Biochemist: Which surface of the target does the binder cover?

Structural biologist: A largely helical face of NusB, the transcription antitermination protein from Negativicoccus succinicivorans, along with neighbouring loops. The structures and binding outcomes here all come from computation, not measurement.

Biochemist: The binder is a nanobody, and both chains are numbered sequentially.

Target: MTRRQARIQALQLLYSHEINPEAEKSVLPDQESSGHDEYAQKIITAVDQNQTAIDVLINRYSKNWNTAQMNKVDLVLLRMAIAESKYIEDEELTPAIIINEALDLTRQYSTDEAVRFVNGVLDAAMKDS

Starting binder: QVQLQESGGGLVQAGGSLRLSCAASGRTLSDATMGWFRQAPGKEREFVAAVSSSGTLRYNADSVKGRFTISRDNAKNTVSLQMNSLKPEDTAVYYCAAIGFDSGVRSMQTYWGQGTQVTVSS

This is the structural model for those sequences.
Amino acid sequence: MTRRQARIQALQLLYSHEINPEAEKSVLPDQESSGHDEYAQKIITAVDQNQTAIDVLINRYSKNWNTAQMNKVDLVLLRMAIAESKYIEDEELTPAIIINEALDLTRQYSTDEAVRFVNGVLDAAMKDS
Amino acid sequence: QVQLQESGGGLVQAGGSLRLSCAASGRTLSDATMGWFRQAPGKEREFVAAVSSSGTLRYNADSVKGRFTISRDNAKNTVSLQMNSLKPEDTAVYYCAAIGFDSGVRSMQTYWGQGTQVTVSS
Repeated sequence: MTRRQARIQALQLLYSHEINPEAEKSVLPDQESSGHDEYAQKIITAVDQNQTAIDVLINRYSKNWNTAQMNKVDLVLLRMAIAESKYIEDEELTPAIIINEALDLTRQYSTDEAVRFVNGVLDAAMKDS
Repeated sequence: QVQLQESGGGLVQAGGSLRLSCAASGRTLSDATMGWFRQAPGKEREFVAAVSSSGTLRYNADSVKGRFTISRDNAKNTVSLQMNSLKPEDTAVYYCAAIGFDSGVRSMQTYWGQGTQVTVSS
């Protein structure tokens, strides 16, 4: 499984939880992943374990947020990218790679406006230490 | 055009078991995450379980953890939900969903089944 495919699996699983979430629950995989799913598992675990801190960063830099709820696809994409940047240690993960991969998925699953929004939030959030 | 058809619902006594099945037709859904959701009377639809496109990553809602097991068979284009130790609060219409397949359009696409009733009597 490529890292692009792993990100798509993570996006789909995390999104499935968001479209009708049960409030205030931890969502962790029930089973140890196979070797091919390992990176998707890392992303999902990092988002789940750090979601409050990640959402604080998203809220800080999402100045144009018009409602209490962001588009769920965009929200999940932001969570994943911030999780990869701040909570997954991997020498091959640079901010540029993480942002570019997140923007590619935003182009596939959301709008041109979302691409600009996600780019702006990620650029700011990844510089925030 | 994708169609999802649930089966296996019914009436069961508390502590019993049921196995739900969802057959997909119209396209192969091996690129999608498959999930089960449920809606009890007077409540919002809620997440129950999901399984990754590969079939190896599974999520369960806390309320069903340890009791329900989601699985899929990509060769048969089906997803199943094994429900054990059923409780009256599990009473709901259960919906199968296919999430995030590559539709070629710029949106997250979700297809829903028509639902199957599960009723757990005390």

That binder is our first template. Is it correct that Phe101Tyr, in CDR3, outperforms it?

Structural biologist: No, it is predicted to do far worse. Phe101 grazes the target's Gln12, while tyrosine rests against Tyr109. Despite some new contacts, the binder's Thr33 and Ser53 lose hydrogen bonds to Gln12 and Gln9, suggesting that the added hydroxyl shifts the fit.

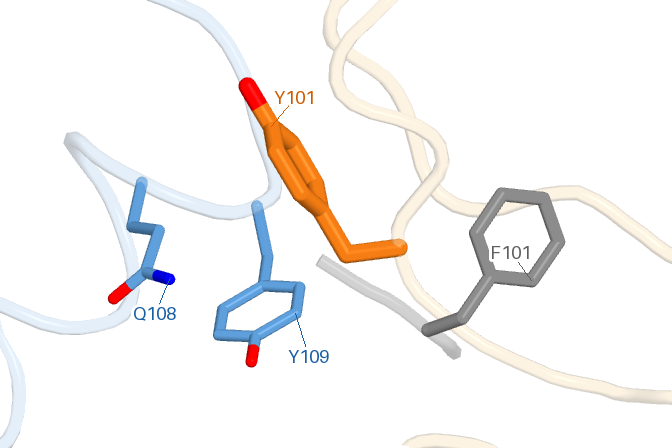
Phe101Tyr near the target's Gln108 and Tyr109, with the old side chain gray, the new one orange and target residues blue. The close-ups each come from a single predicted structure, whose polar contacts are dashed; the text goes by what most predictions agree on, which may be fewer bonds.

Biochemist: How does Arg58Tyr, in CDR2, alter the interaction?

Structural biologist: The predicted interaction is greatly diminished. Arg58 pairs backbone to backbone with the target's Asp30. With tyrosine, no reliable binding arrangement emerges, so contacts cannot tell us why.

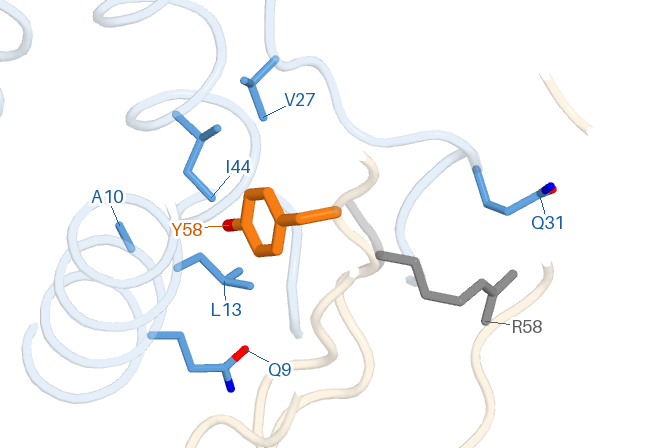
Arg58Tyr laid onto the template's pose, near the target's Val27 and Gln31.

Biochemist: How is binding affected by Thr110Val, in CDR3?

Structural biologist: Positively, in the prediction, so this candidate becomes the template. Threonine only brushes the target's Tyr15 and Ile19, whereas valine packs against Ile19. Swapping a hydroxyl for a methyl probably suits that nonpolar patch.

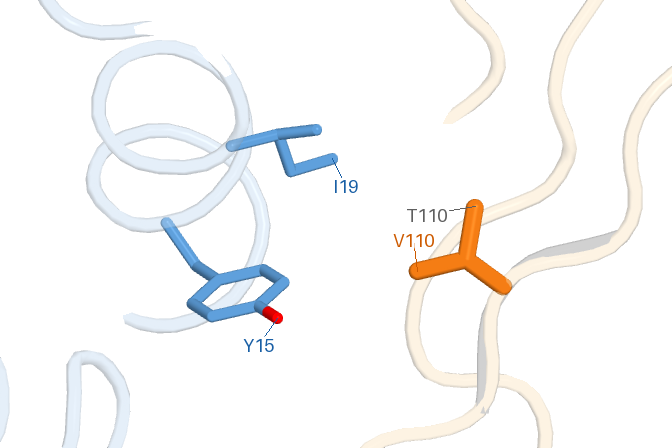
Thr110Val beside the target's Tyr15 and Ile19.

Biochemist: Does it bind better with Arg106Lys, also in CDR3?

Structural biologist: No, predicted binding is about the same, and arginine stays. Arg106 forms a salt bridge with the target's Asp112 and a hydrogen bond to the Arg107 backbone. Lysine gives up both and merely skims the surface, so they seem dispensable here.

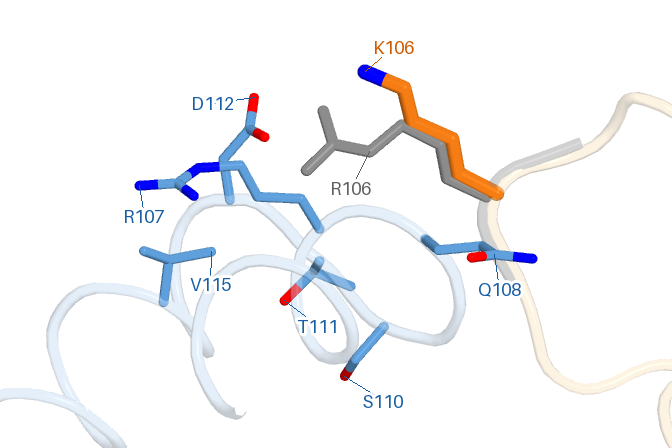
Arg106Lys near the target's Arg107 and Asp112.

Biochemist: Would Gly100Asn, in the same loop, outperform the template?

Structural biologist: No, it is expected to fall far short. The glycine backbone hydrogen-bonds to the target's Gln12 and Tyr109. Asparagine keeps neither bond, and the binder's Asp31 and Thr33 lose backbone bonds to Gln12 too. There may be no room for a side chain.

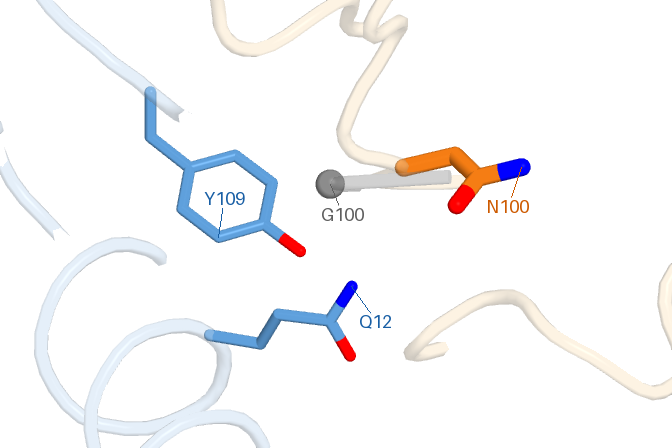
Gly100Asn beside the target's Gln12 and Tyr109.

Biochemist: What does Ser107Tyr, further along CDR3, do to the interaction?

Structural biologist: It enhances the modelled interaction, giving a new template that also carries Val110. Serine makes only glancing contact. Tyrosine lies against the target's Ser110 and Thr111 and pairs its backbone with Gln108, so the broad ring plausibly steadies the loop. The backbone bonds to Gln12 and Tyr109 also pass from the binder's Gly100 to Phe101.

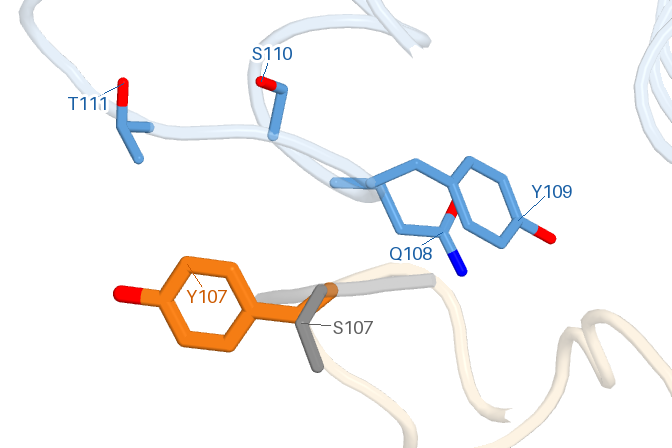
Ser107Tyr alongside the target's Gln108, Ser110 and Thr111.

Biochemist: Back in CDR2, how does Arg58Met affect binding?

Structural biologist: Very negatively, by the prediction. In this template Arg58 hydrogen-bonds to the target's Gln31. Methionine is long and flexible too, but it is uncharged, cannot donate that bond and finds no lasting contact.

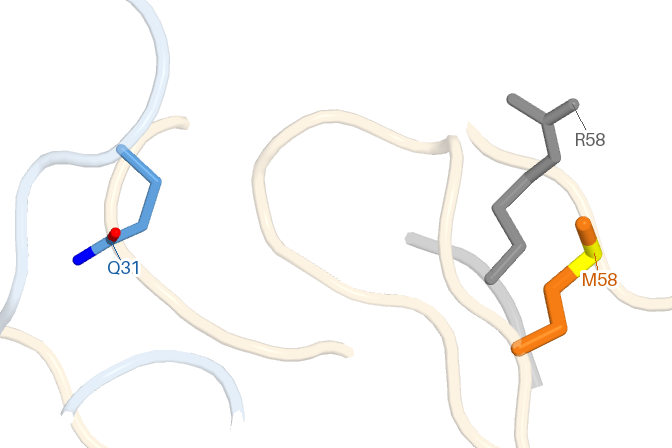
Arg58Met near the target's Gln31.

Biochemist: Is binding better with Ser52Ala, also in CDR2?

Structural biologist: No, it computes about the same, so serine remains. Its hydrogen bond to the target's Gln9 gives way to alanine packing on that residue, and the binder's Asp102 gains a salt bridge to Arg4. The hydroxyl appears optional.

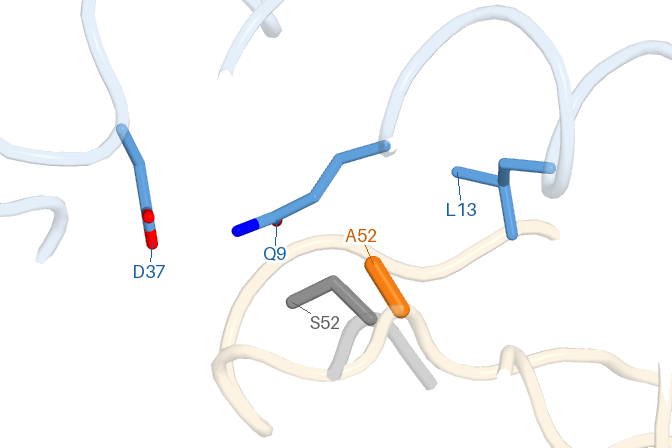
Ser52Ala near the target's Gln9, Leu13 and Asp37.

Biochemist: Is it fair to say that Arg58Gln beats the template?

Structural biologist: No, it is predicted to do far worse. Glutamine can donate hydrogen bonds, yet it loses arginine's link to the target's Gln31 and settles on nothing else. The binder's Tyr59 also comes away from Leu28. Polarity alone seems insufficient.

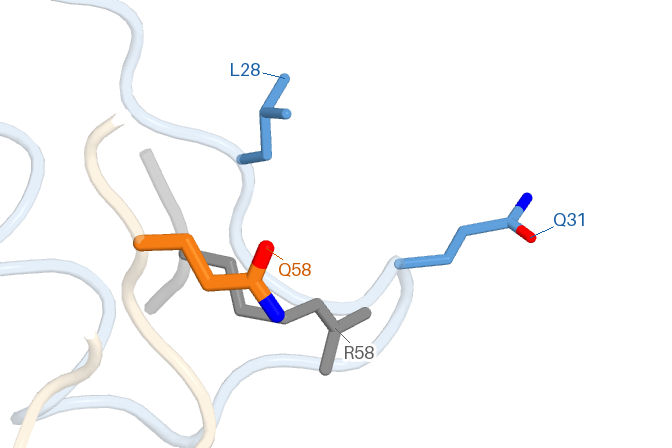
Arg58Gln near the target's Leu28 and Gln31.

Biochemist: And how does Arg58Lys change the interaction?

Structural biologist: It leaves the predicted interaction essentially unaltered, and the template keeps arginine. Lysine also loses the bond to the target's Gln31, just brushing Pro29. Since tyrosine, methionine and glutamine all fare badly, I infer that positive charge matters. The target's loop carries acidic Asp30 and Glu32, although no salt bridge appears.

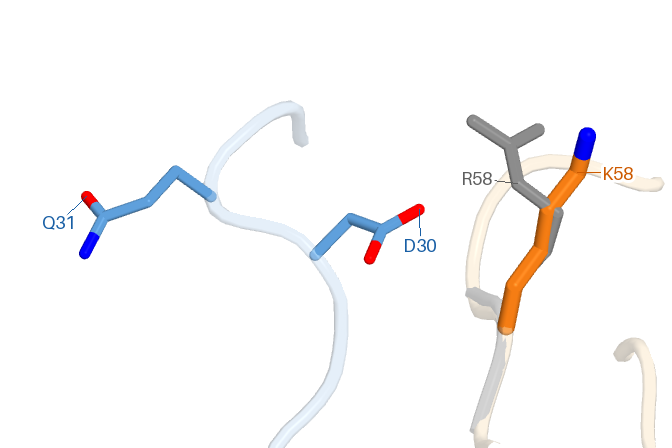
Arg58Lys near the target's Asp30 and Gln31.

Biochemist: How is binding affected by Phe101Leu, in CDR3?

Structural biologist: Negatively, according to the model. The backbone bonds from Phe101 to the target's Gln12 and Tyr109 disappear, leucine holds no stable contact, and the binder's Asp102 lets go of Gln108. Taken with the tyrosine result, this suggests that phenylalanine's particular shape positions the loop.

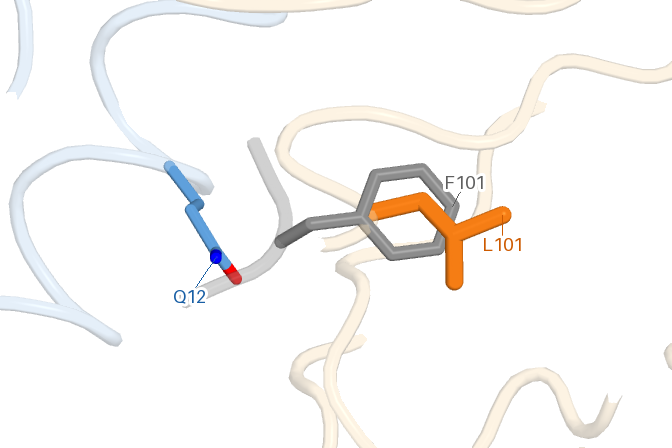
Phe101Leu near the target's Gln12.

Biochemist: Does the binder do better with Gly100Arg next door?

Structural biologist: No, the prediction is far worse. Glycine now sits lightly against the target's Gln12 and Tyr109, and with arginine no dependable complex is found. As with asparagine, the loop may need glycine's small size or backbone freedom.

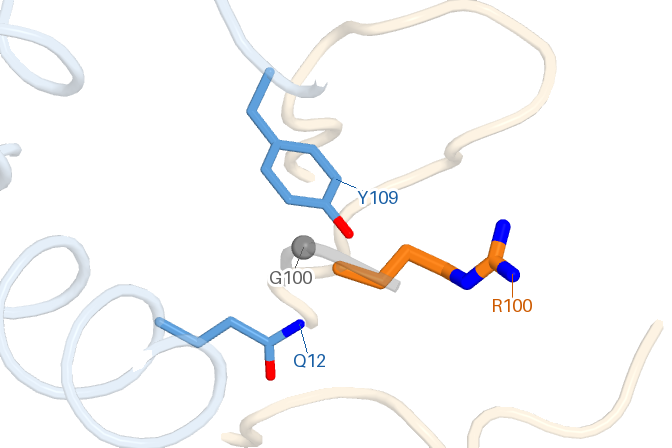
Gly100Arg near the target's Gln12 and Tyr109.

Biochemist: Is it correct that Ser54Tyr, in CDR2, outperforms the template?

Structural biologist: No, predicted performance is on par, so it is not carried forward. Serine hydrogen-bonds to the target's Asp37, while tyrosine leans on Met1 and Gln9 instead. The Asp102 salt bridge to the target's Arg4 appears again. These gains may simply offset the lost bond.

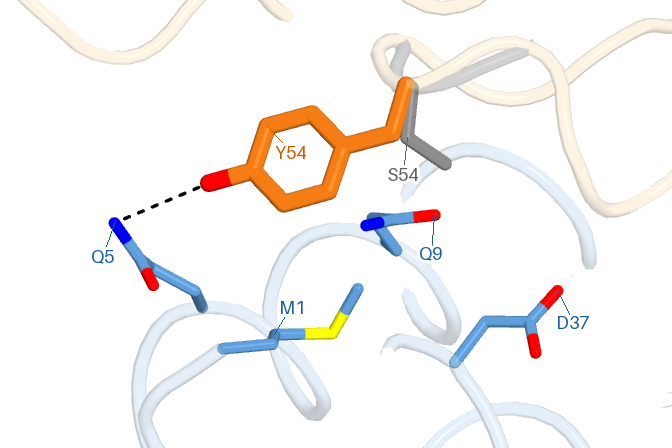
Ser54Tyr among the target's Met1, Gln9 and Asp37.

Biochemist: How does Asp102Tyr, in CDR3, alter the interaction?

Structural biologist: It sharply diminishes the computed interaction. Aspartate holds the target's Gln108 through backbone and side-chain hydrogen bonds, whereas tyrosine hardly reaches it. The binder's Phe101 also loses its backbone bonds, so the small polar residue probably helps anchor this stretch.

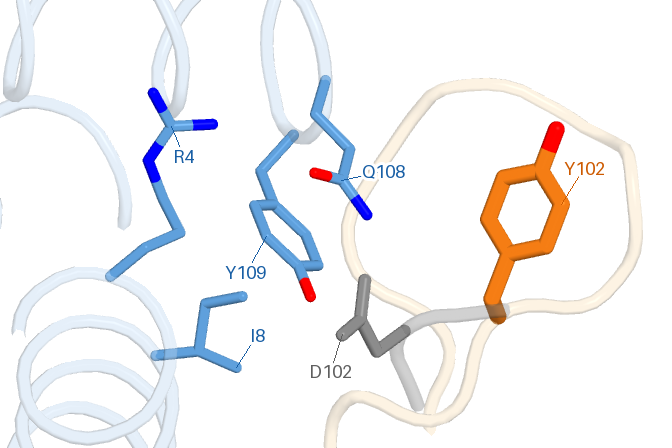
Asp102Tyr near the target's Arg4, Ile8 and Gln108.

Biochemist: What is the effect on binding of Tyr59Glu, in CDR2?

Structural biologist: Strongly negative, in the model. Tyrosine nestles among the target's Leu13, Val27, Leu28, Pro29 and Ile44. Glutamate hydrogen-bonds to His17, but abandons that hydrophobic cluster and brings its negative charge close to Asp48. Both changes are likely to cost it.

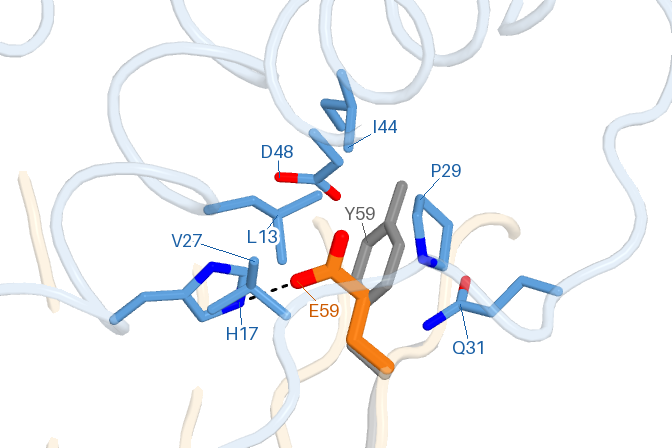
Tyr59Glu among the target's Leu13, His17, Val27, Ile44 and Asp48.

Biochemist: Does it bind better with Ile99Trp, in CDR3?

Structural biologist: No, it is expected to bind far worse. Isoleucine packs against the target's Tyr15, Ser16 and Ile19. Tryptophan keeps those contacts and adds a hydrogen bond to the Gln12 backbone, but the binder's Asp31 loses its bond to Gln12, and Thr33 its packing on Gln12 and Leu13. The larger shape may prise CDR1 away.

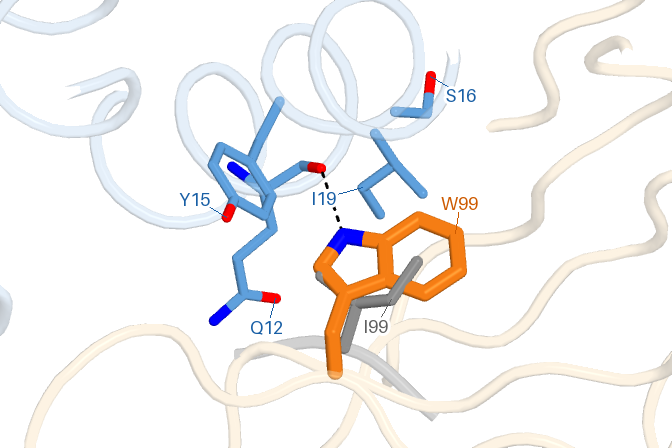
Ile99Trp against the target's Gln12, Tyr15, Ser16 and Ile19.

Biochemist: Would Ile99Leu outperform the template?

Structural biologist: No, it is predicted to underperform badly. No trustworthy arrangement replaces isoleucine's fit against the target's Tyr15, Ser16 and Ile19, so contacts offer no explanation. Leucine is the same size, which hints that isoleucine's shape, branched next to the backbone, is what counts.

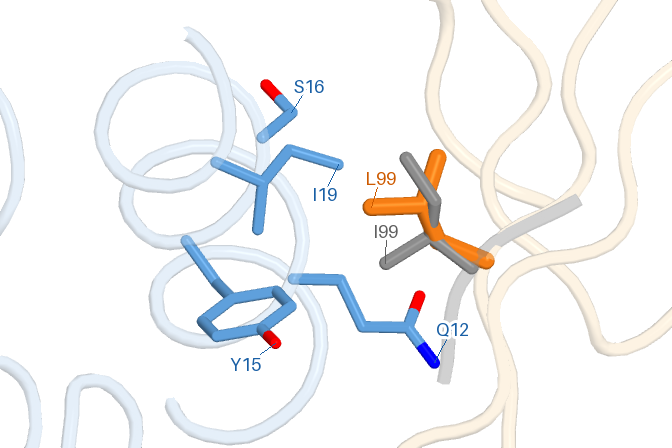
Ile99Leu near the target's Gln12, Tyr15, Ser16 and Ile19.

Biochemist: Which design comes out best overall?

Structural biologist: The one carrying Thr110Val and Ser107Tyr. It is predicted to bind better than the starting binder, with a confidently modelled interface.

Final binder: QVQLQESGGGLVQAGGSLRLSCAASGRTLSDATMGWFRQAPGKEREFVAAVSSSGTLRYNADSVKGRFTISRDNAKNTVSLQMNSLKPEDTAVYYCAAIGFDSGVRYMQVYWGQGTQVTVSS

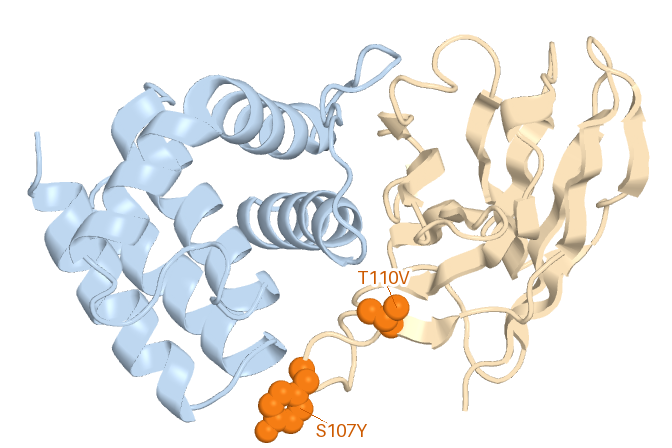
The whole final complex, with the target pale blue, the binder pale orange and the side chains changed by Ser107Tyr and Thr110Val as orange spheres.

Biochemist: So what does this target want from a binder?

Structural biologist: The predictions favor close-fitting nonpolar side chains on its hydrophobic patches. That means the binder's Ile99 and Val110 against the target's Ile19, and Tyr59 in the cluster around Leu13 and Ile44. The binder's Met108 also packs on Leu11, Tyr15, Val73 and Tyr109, though no candidate varies it.

They also favor a CDR3 that hydrogen-bonds to the target's Gln12, Gln108 and Tyr109, with glycine at binder position 100, phenylalanine at 101, aspartate at 102 and tyrosine at 107. CDR1 holds Gln12 as well, through Asp31 and Thr33. Binder position 58 seems to need a positive charge, whereas 52, 54 and 106 tolerate the replacements tried.

On these predictions, avoid a side chain at 100, a neutral residue at 58, an acid at 59, a bulky ring at 102, and even conservative swaps at 99 or 101. A new contact is worth little if it unseats the existing ones.